Designing a nanobody against an Acinetobacter DUF3828 protein

An arginine stands on a helix of our target, a DUF3828 domain-containing protein from Acinetobacter, offering both a positive charge and a long flank to lean against. Beside it run strands with hydrophobic side chains and accessible backbone. Every structure here is modeled, and every verdict on binding is a prediction drawn from those models, with nothing measured.

The target sequence is: MKKYLGLFLLLSSTHASAQTMYCVQTSRDLISELYRDYPVQSTKDLAGASRQVLRQYFDSHLVQLLLREQKCAAKVHGQCNLDFNILSNSQDVADDVAIRVLAANEHQAKLKVGEQILNFKMRMENNCMRIQDIEYQEIGRLKQILSRK

The starting nanobody is: DVQLVESGGGLVQPGGSLRLSCAYSGSTYSDLPTDWYRQAPGKERELVAGITYDVPASADSTNYADSVKGRFTISRDSAKNTVYLQMNSLKPEDTAVYYCNAQDWEGDTGENYWGQGTQVTVSS

The two are predicted to dock like this:
């Protein structure tokens, strides 16, 4: 059984009222926090996380789409539009996979995750950096995938 | 376009130290993957050190050629868009033109950009 780390440290703080609202100013730092909290080899299910968890990383529109995906998956008792790990675009990732920044600025963070290239579209929302979308090399943008009926 | 400017080279005696700088501009990105290479007269250009940002570690990941391990240190100041190579315990065989190389991922593939080079001469 893997220990749940990082999130519970925030919950035990006397600042628990701001507990899970991580507020960093750079795309690099948000992406680093995300992969630290949700390692690609982990069994943690980011796409199925609560609204409170999702809004720590994603902007409000993408959170709405992810929550809609969760409702769709529950209704069909399986997969709806999303059938891959959104942080790796892969199911089988080695424990020692390299995750490196290829380019980062206030609008984008391009990562090499093993052999996959992921382009995170970034924006400021309520003065905190958030993920607006993710572009995968061969399958397109996460928002487009999640917007299918 | 990315432009790279090396500086800090010069003439130094064996056992001495130099610090090279590679400043880049013309990119909207920070934390570009950056390498130092060197080329001695009549030899092929060889990798000396490299630096990338490791996402899970939230820190720079560095690598070195065996010939410089323990003597050279690569580092980065992201706020200044500058990569450094601290060279200690210099030997005559470190004499070369030193080049920095950065990848720019403006498109879907990384484009390599090179500086003009800076001469390091280690001579008694």
């Amino acid at each position: 059984m893997k220990k749940y780390l990082g999130l519970f440290l925030l919950l035990s703080s006397t600042h628990a009222s701001a507990q899970t609202m991580y507020c960093v100013q750079t795309s690099r730092d948000l992406i680093s926090e995300l992969y630290r909290d949700y390692p690609v080899q982990s069994t943690k299910d980011l796409a199925g996380a609560s609204r409170q968890v999702l809004r720590q990383y994603f902007d409000s529109h993408l959170v709405q789409l992810l929550l809609r995906e969760q409702k769709c998956a529950a209704k069909v008792h399986g997969q709806c539009n999303l059938d891959f790990n959104i942080l790796s675009n892969s199911q089988d990732v080695a424990d020692d996979v390299a995750i490196r920044v290829l380019a980062a600025n206030e609008h984008q963070a391009k990562l090499k995750v093993g052999e996959q290239i992921l382009n995170f579209k970034m924006r400021m929302e309520n003065n905190c950096m958030r993920i607006q979308d993710i572009e995968y090399q061969e399958i397109g943008r996460l928002k487009q995938i999640l917007s299918r009926k | 376009d990315v432009q790279l400017v090396e500086s800090g080279g010069g003439l130094v005696q064996p056992g001495g130290s130099l610090r090279l700088s590679c400043a880049y501009s013309g990119s909207t990105y920070s934390d570009l993957p950056t390498d130092w290479y060197r080329q001695a007269p009549g030899k092929e250009r060889e990798l000396v050190a490299g630096i990338t940002y490791d996402v899970p570690a939230s820190a720079d990941s560095t690598n070195y050629a065996d010939s410089v391990k323990g003597r050279f240190t690569i580092s980065r100041d992201s706020a200044k868009n500058t990569v450094y190579l601290q060279m200690n315990s210099l030997k005559p065989e470190d004499t070369a033109v030193y080049y920095c190389n950065a990848q720019d991922w403006e498109g879907d593939t990384g484009e390599n950009y090179w500086g003009q080079g800076t001469q390091v001469t280690v001579s008694s």

We number straight along each chain, without an antibody numbering scheme. That arginine is target R28, and it meets the binder's CDR1 and CDR2 loops. CDR2 also follows target I99 to V101, while CDR3 reaches target L102, K110 and I117. Swaps are always in the binder, and each candidate is compared with the parent sequence, the best design so far.

1. L32→F + P33→K is predicted to bind much worse. In the parent, binder P33 rests against target L102, which L32 only grazes. The candidate cannot be placed reliably, so we can only infer that added bulk and charge suit this hydrophobic spot poorly.

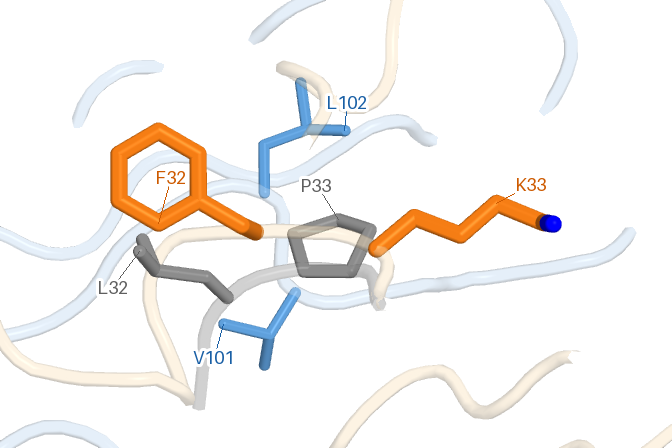
L32→F + P33→K is overlaid on the parent's pose near target V101 and L102, with old side chains gray, new ones orange and target residues blue. Here and below, any dashes link polar atoms that lie close in one sampled model; the discussion ignores those that don't recur across predictions.

2. With Y29→A + Y53→L, the predicted effect is strongly negative. Binder Y29 covers target A103 to N105 and hydrogen-bonds to Q108. Binder Y53 lies against target R28 and V101, bonds to S32 and pairs backbones with V101. Two rings and their hydroxyls go at once, and no dependable pose remains to tell us which matters more.

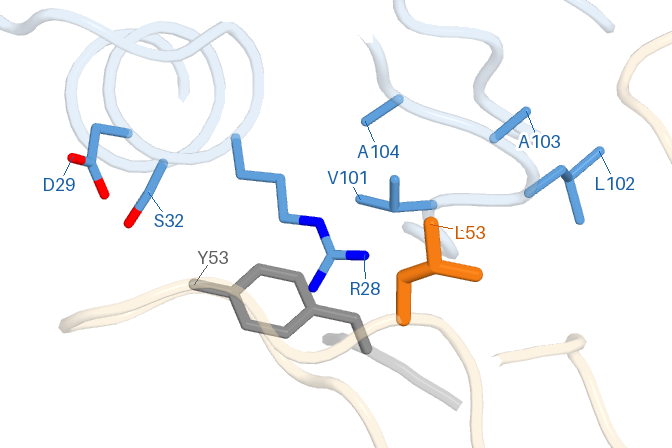
Y53→L is shown with target R28, S32 and V101.

3. T28→D + D108→A is predicted to be helpful, and becomes the parent sequence. Binder position 28 gives up its hydrogen bonds to target N105, binder D31 stops leaning on target R28, and position 108 skims target I117 as before. Removing a charge near that isoleucine might help, but the contacts don't explain the gain.

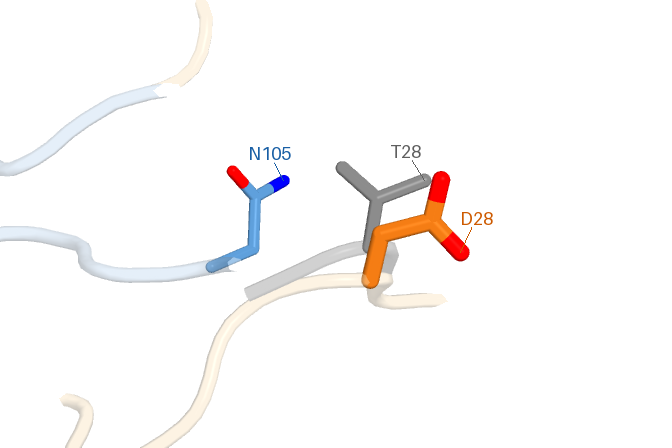
T28→D is shown beside target N105.

4. For P33→F + E106→D, we get a large predicted loss, with no trustworthy pose. Binder E106 has only slight side-chain contact with target K110, whereas P33 sits against target L102. Both proline replacements fare badly, perhaps because its compact, rigid ring shapes CDR1, though neither comes alone.

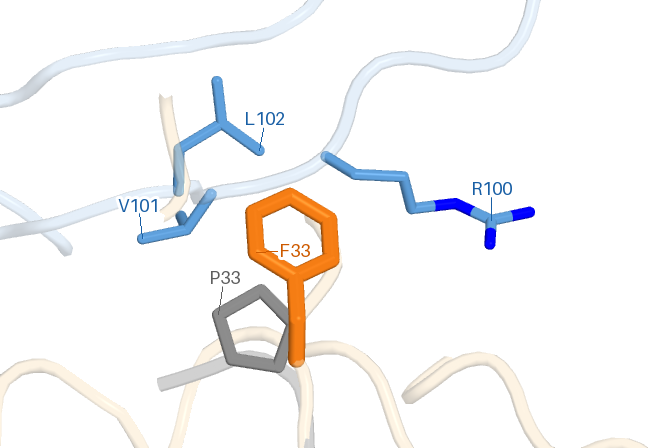
P33→F is overlaid on the parent's pose by target R100, V101 and L102.

5. D28→R + Y29→R is expected to be a far weaker binder. The ring of binder Y29, spread over target A103 to N105 and Q108, gives way to one of two neighboring positive charges. The model finds no convincing placement; plausibly, flexible arginines cover this patch poorly.

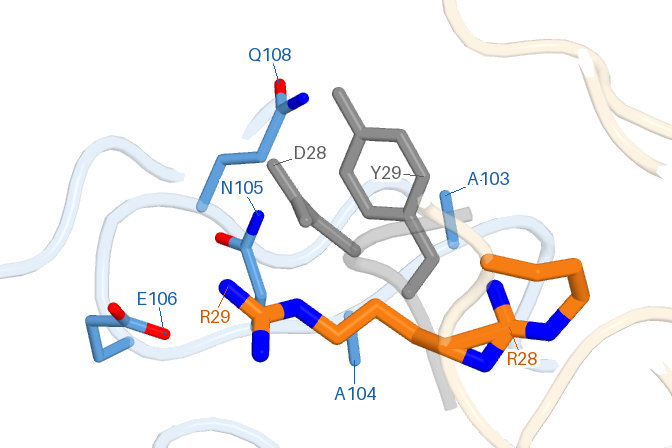
D28→R + Y29→R is overlaid on the parent's pose near target A103, A104, N105 and Q108.

6. The predicted effect of T52→V + D104→L is positive, and we carry both forward. Binder T52 hydrogen-bonds to target R100; valine, similar in shape but nonpolar, nestles against that arginine instead. Binder position 104 has no lasting target contact either way. Elsewhere, binder D28 now touches and bonds to target N105, and binder L32 meets target A103, although binder G107 loses its backbone bond to target K110. The loops may be settling better, but neither swap can claim the credit.

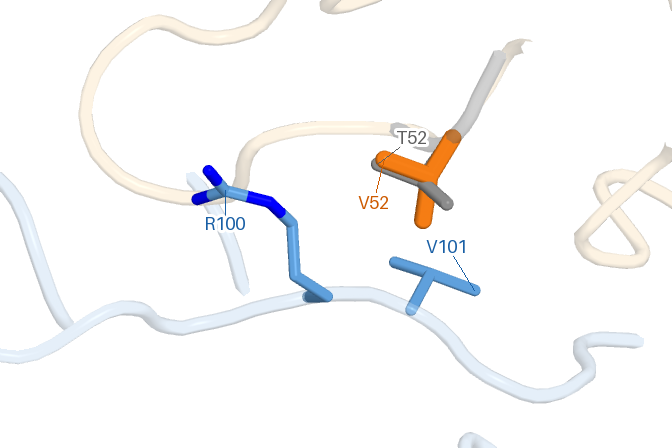
T52→V is shown with target R100 and V101.

7. S30→G + Y53→L is predicted to be very harmful. Binder S30 holds target A104 through both backbone and side chain. Glycine removes that side chain and probably loosens the loop, while leucine again replaces the tyrosine reaching target R28 and S32. No reliable complex emerges.

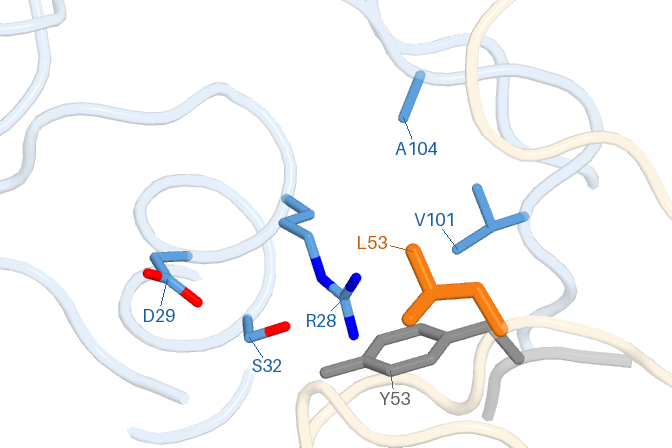
Y53→L is shown among target R28, S32, V101 and A104.

8. V55→H + S58→L brings a steep predicted loss, and the pose is uncertain. Binder V55 fills a largely hydrophobic pocket of target I31, Y35, I99, R100 and L111, pairing backbones with I99. Histidine is probably too large and polar there, and leucine cannot reproduce the hydrogen bond from binder S58 to target R36.

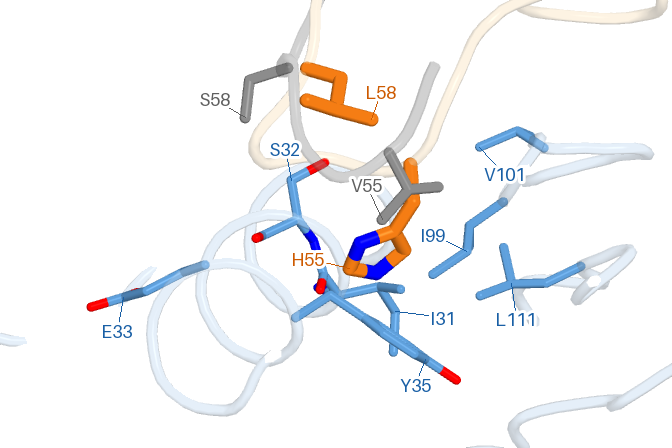
V55→H + S58→L is overlaid on the parent's pose near target I31, Y35, I99 and L111.

9. Y29→V + L32→V is predicted to be harmless but no better, so the parent stays. Binder V29 keeps only target A103 from the tyrosine's patch, and V32 leaves A103 to brush L102. Binder D28 also lies less closely against target N105. These lost contacts cost surprisingly little, suggesting that a ring at 29 is optional.

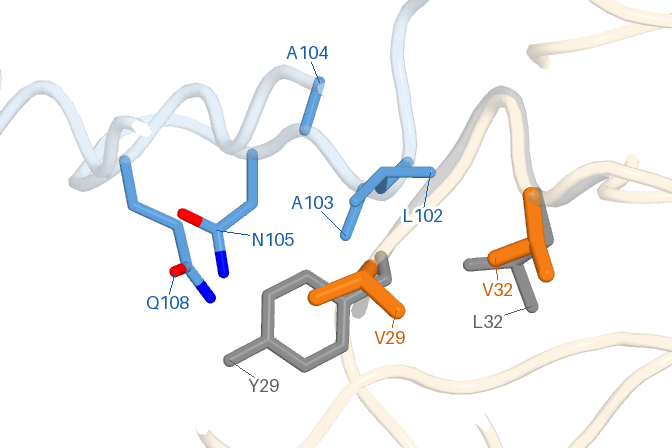
Y29→V + L32→V is shown along target L102 to N105 and Q108.

10. Y29→F + Y53→E is predicted to bind far worse. Binder F29 covers the same patch, minus the bond to target Q108. Binder E53 keeps its hold on target V101 and forms a salt bridge with R28, but loses the ring's contact with R28 and the bond to S32. Binder D28 lets go of target N105, and binder S30 turns its side chain from target A104 to R28. Complementary charge seems a poor substitute for the tyrosine.

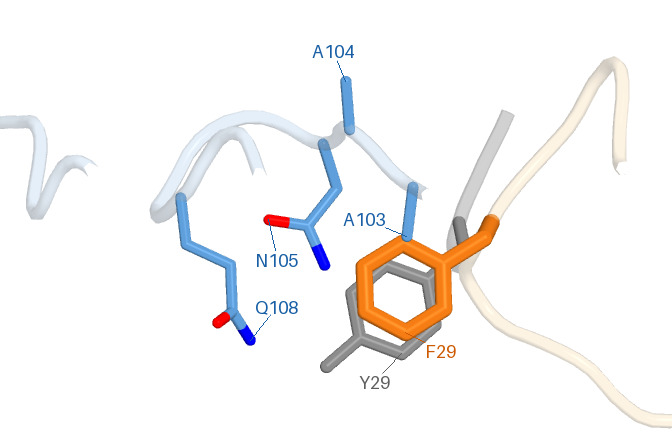
Y29→F is shown against target A103, A104, N105 and Q108.

11. From Y53→Q + W105→F comes a sharply negative predicted effect. Glutamine can hydrogen-bond but offers no aromatic face to target R28. Phenylalanine shrinks the binder ring that spans target L102 and I117. Without a credible pose, we cannot divide the blame.

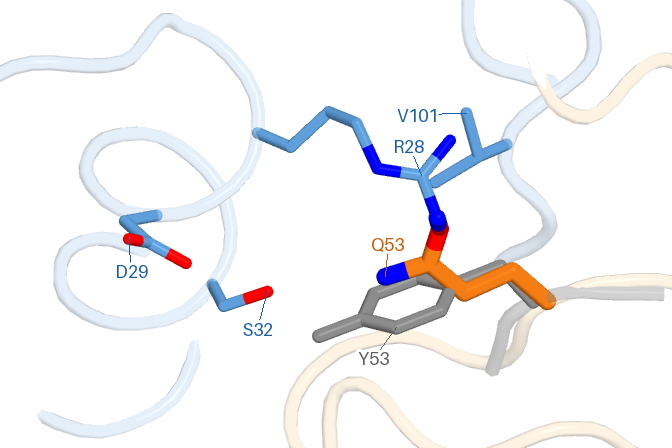
Y53→Q is shown near target R28, S32 and V101.

12. D54→N + S58→D is expected to be a much weaker binder. Neutralizing binder D54 removes its salt bridge to target R100. Binder D58 gains one with target R36, plus a bond to S32, yet binder V55 loses target I31, Y35 and R100. Binder D28 also comes close to the like charge of target E106. The new bridge apparently cannot repay the lost one and a partly vacated pocket.

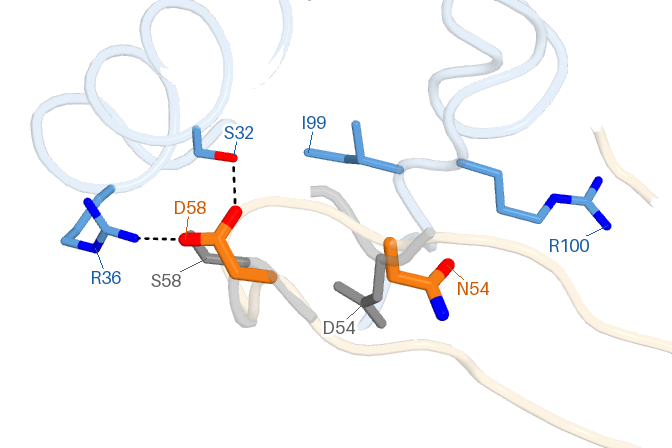
D54→N + S58→D is shown with target S32, R36, I99 and R100.

13. Y53→W + W105→E is predicted to be severely harmful. Binder W53 still lies against target R28 and V101, and reaches A104, but makes no bond to S32. Binder E105 abandons target L102, I117 and the K110 bond for K112. The pose shifts, and binder D28 and Y29 lose target N105. An acid likely suits that hydrophobic patch badly, though the larger ring may contribute.

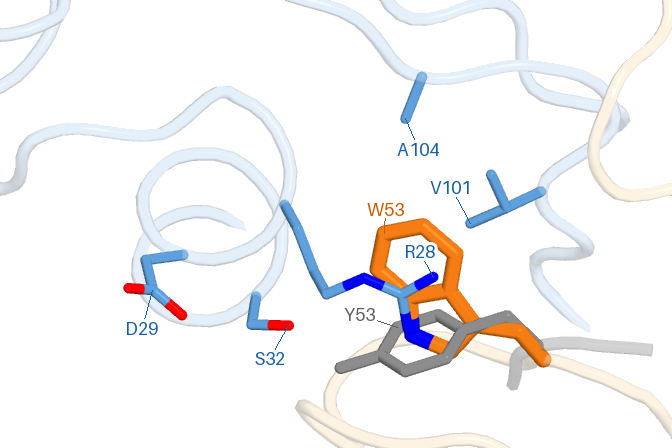
Y53→W is shown beside target R28, S32, V101 and A104.

14. S30→Y + D31→Y is predicted to bind worse. Binder Y30 adds contacts with target S27, R28 and N105, but Y31 trades the R28 salt bridge for contact with V101 and a backbone bond to A104. Farther off, binder V55 loses target L111 and binder W105 loses target I117. The extra bulk may disturb the fit elsewhere.

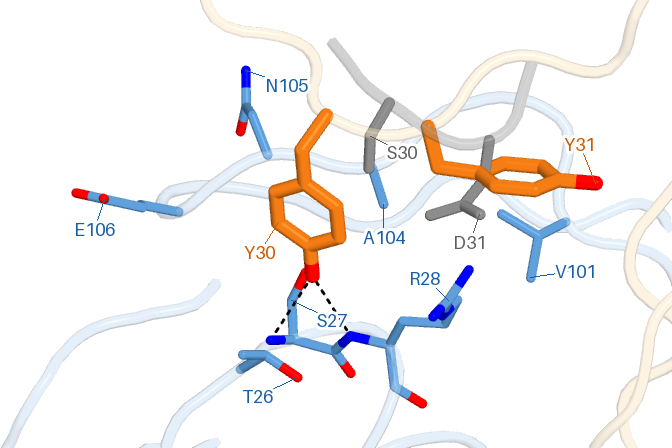
S30→Y + D31→Y is shown with target S27, R28, V101, A104 and N105.

15. D28→T + V52→I has an essentially neutral predicted effect, and we keep the parent. Binder T28 still bonds to target N105, and I52 rests on target R100 as valine does. Binder Y29 gains target K110 while V55 loses target L111. Both positions seem to accept these conservative alternatives.

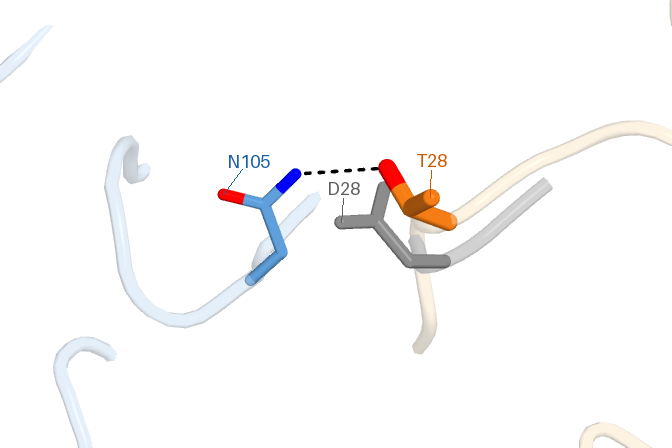
D28→T is shown next to target N105.

16. Y29→F + W105→Y gives a predicted gain and becomes the parent sequence. Binder F29 drops the hydrogen bond to target Q108 but extends its contact to K110. Binder Y105 preserves the tryptophan's contacts with target L102 and I117 and its backbone bond to K110. The rings may fit more comfortably, though neither swap is isolated. Since F29 appears here too, the setback in candidate 10 more likely comes from E53.

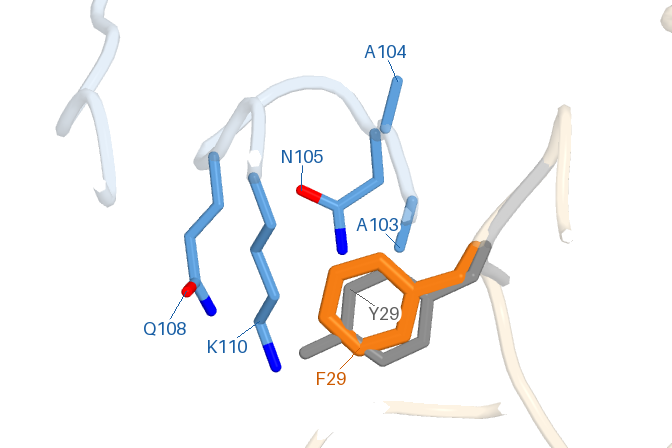
Y29→F is shown with target A103 to N105, Q108 and K110.

17. With Y53→G + P56→E, the predicted loss is large. Binder G53 retains only the backbone pairing with target V101, and E56 scarcely reaches target I99, where proline sits snugly. Binder V55 loses target R100, while binder S58 and framework S78 lose their bonds to target R36 and R28. Backbone pairing alone appears insufficient.

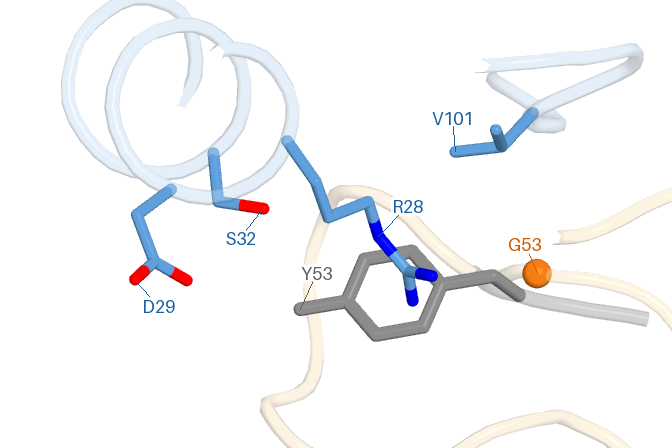
Y53→G is shown near target R28, S32 and V101.

The best design overall is candidate 16, carrying T28→D + Y29→F + T52→V + D104→L + W105→Y + D108→A. It is predicted to bind far better than the start, with a confidently modeled interface.

Its sequence is: DVQLVESGGGLVQPGGSLRLSCAYSGSDFSDLPTDWYRQAPGKERELVAGIVYDVPASADSTNYADSVKGRFTISRDSAKNTVYLQMNSLKPEDTAVYYCNAQLYEGATGENYWGQGTQVTVSS

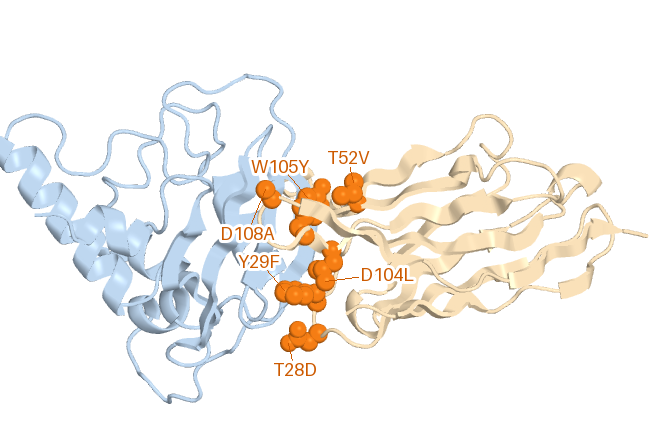
The whole final complex shows the target in pale blue, the binder in pale orange and side chains changed from the start as orange spheres.

So what does this target want? The predictions favor tyrosine at binder 53, against target R28 and V101 and bonded to S32. Every replacement fares far worse, although each comes with a second swap. They favor a compact hydrophobic V55 in the pocket between helix and strand, aspartates at binder 31 and 54 facing target R28 and R100, serines at binder 30 and 58 for hydrogen bonds, and prolines at binder 33 and 56.

There is more freedom at binder 28, with aspartate or threonine, and 52, with valine or isoleucine. Binder 29 does well with phenylalanine and tolerates valine, while binder 105 suits tyrosine or tryptophan over target L102 and I117. The predictions argue against crowding CDR1, putting charges on hydrophobic patches, and giving up a close fit for a new salt bridge.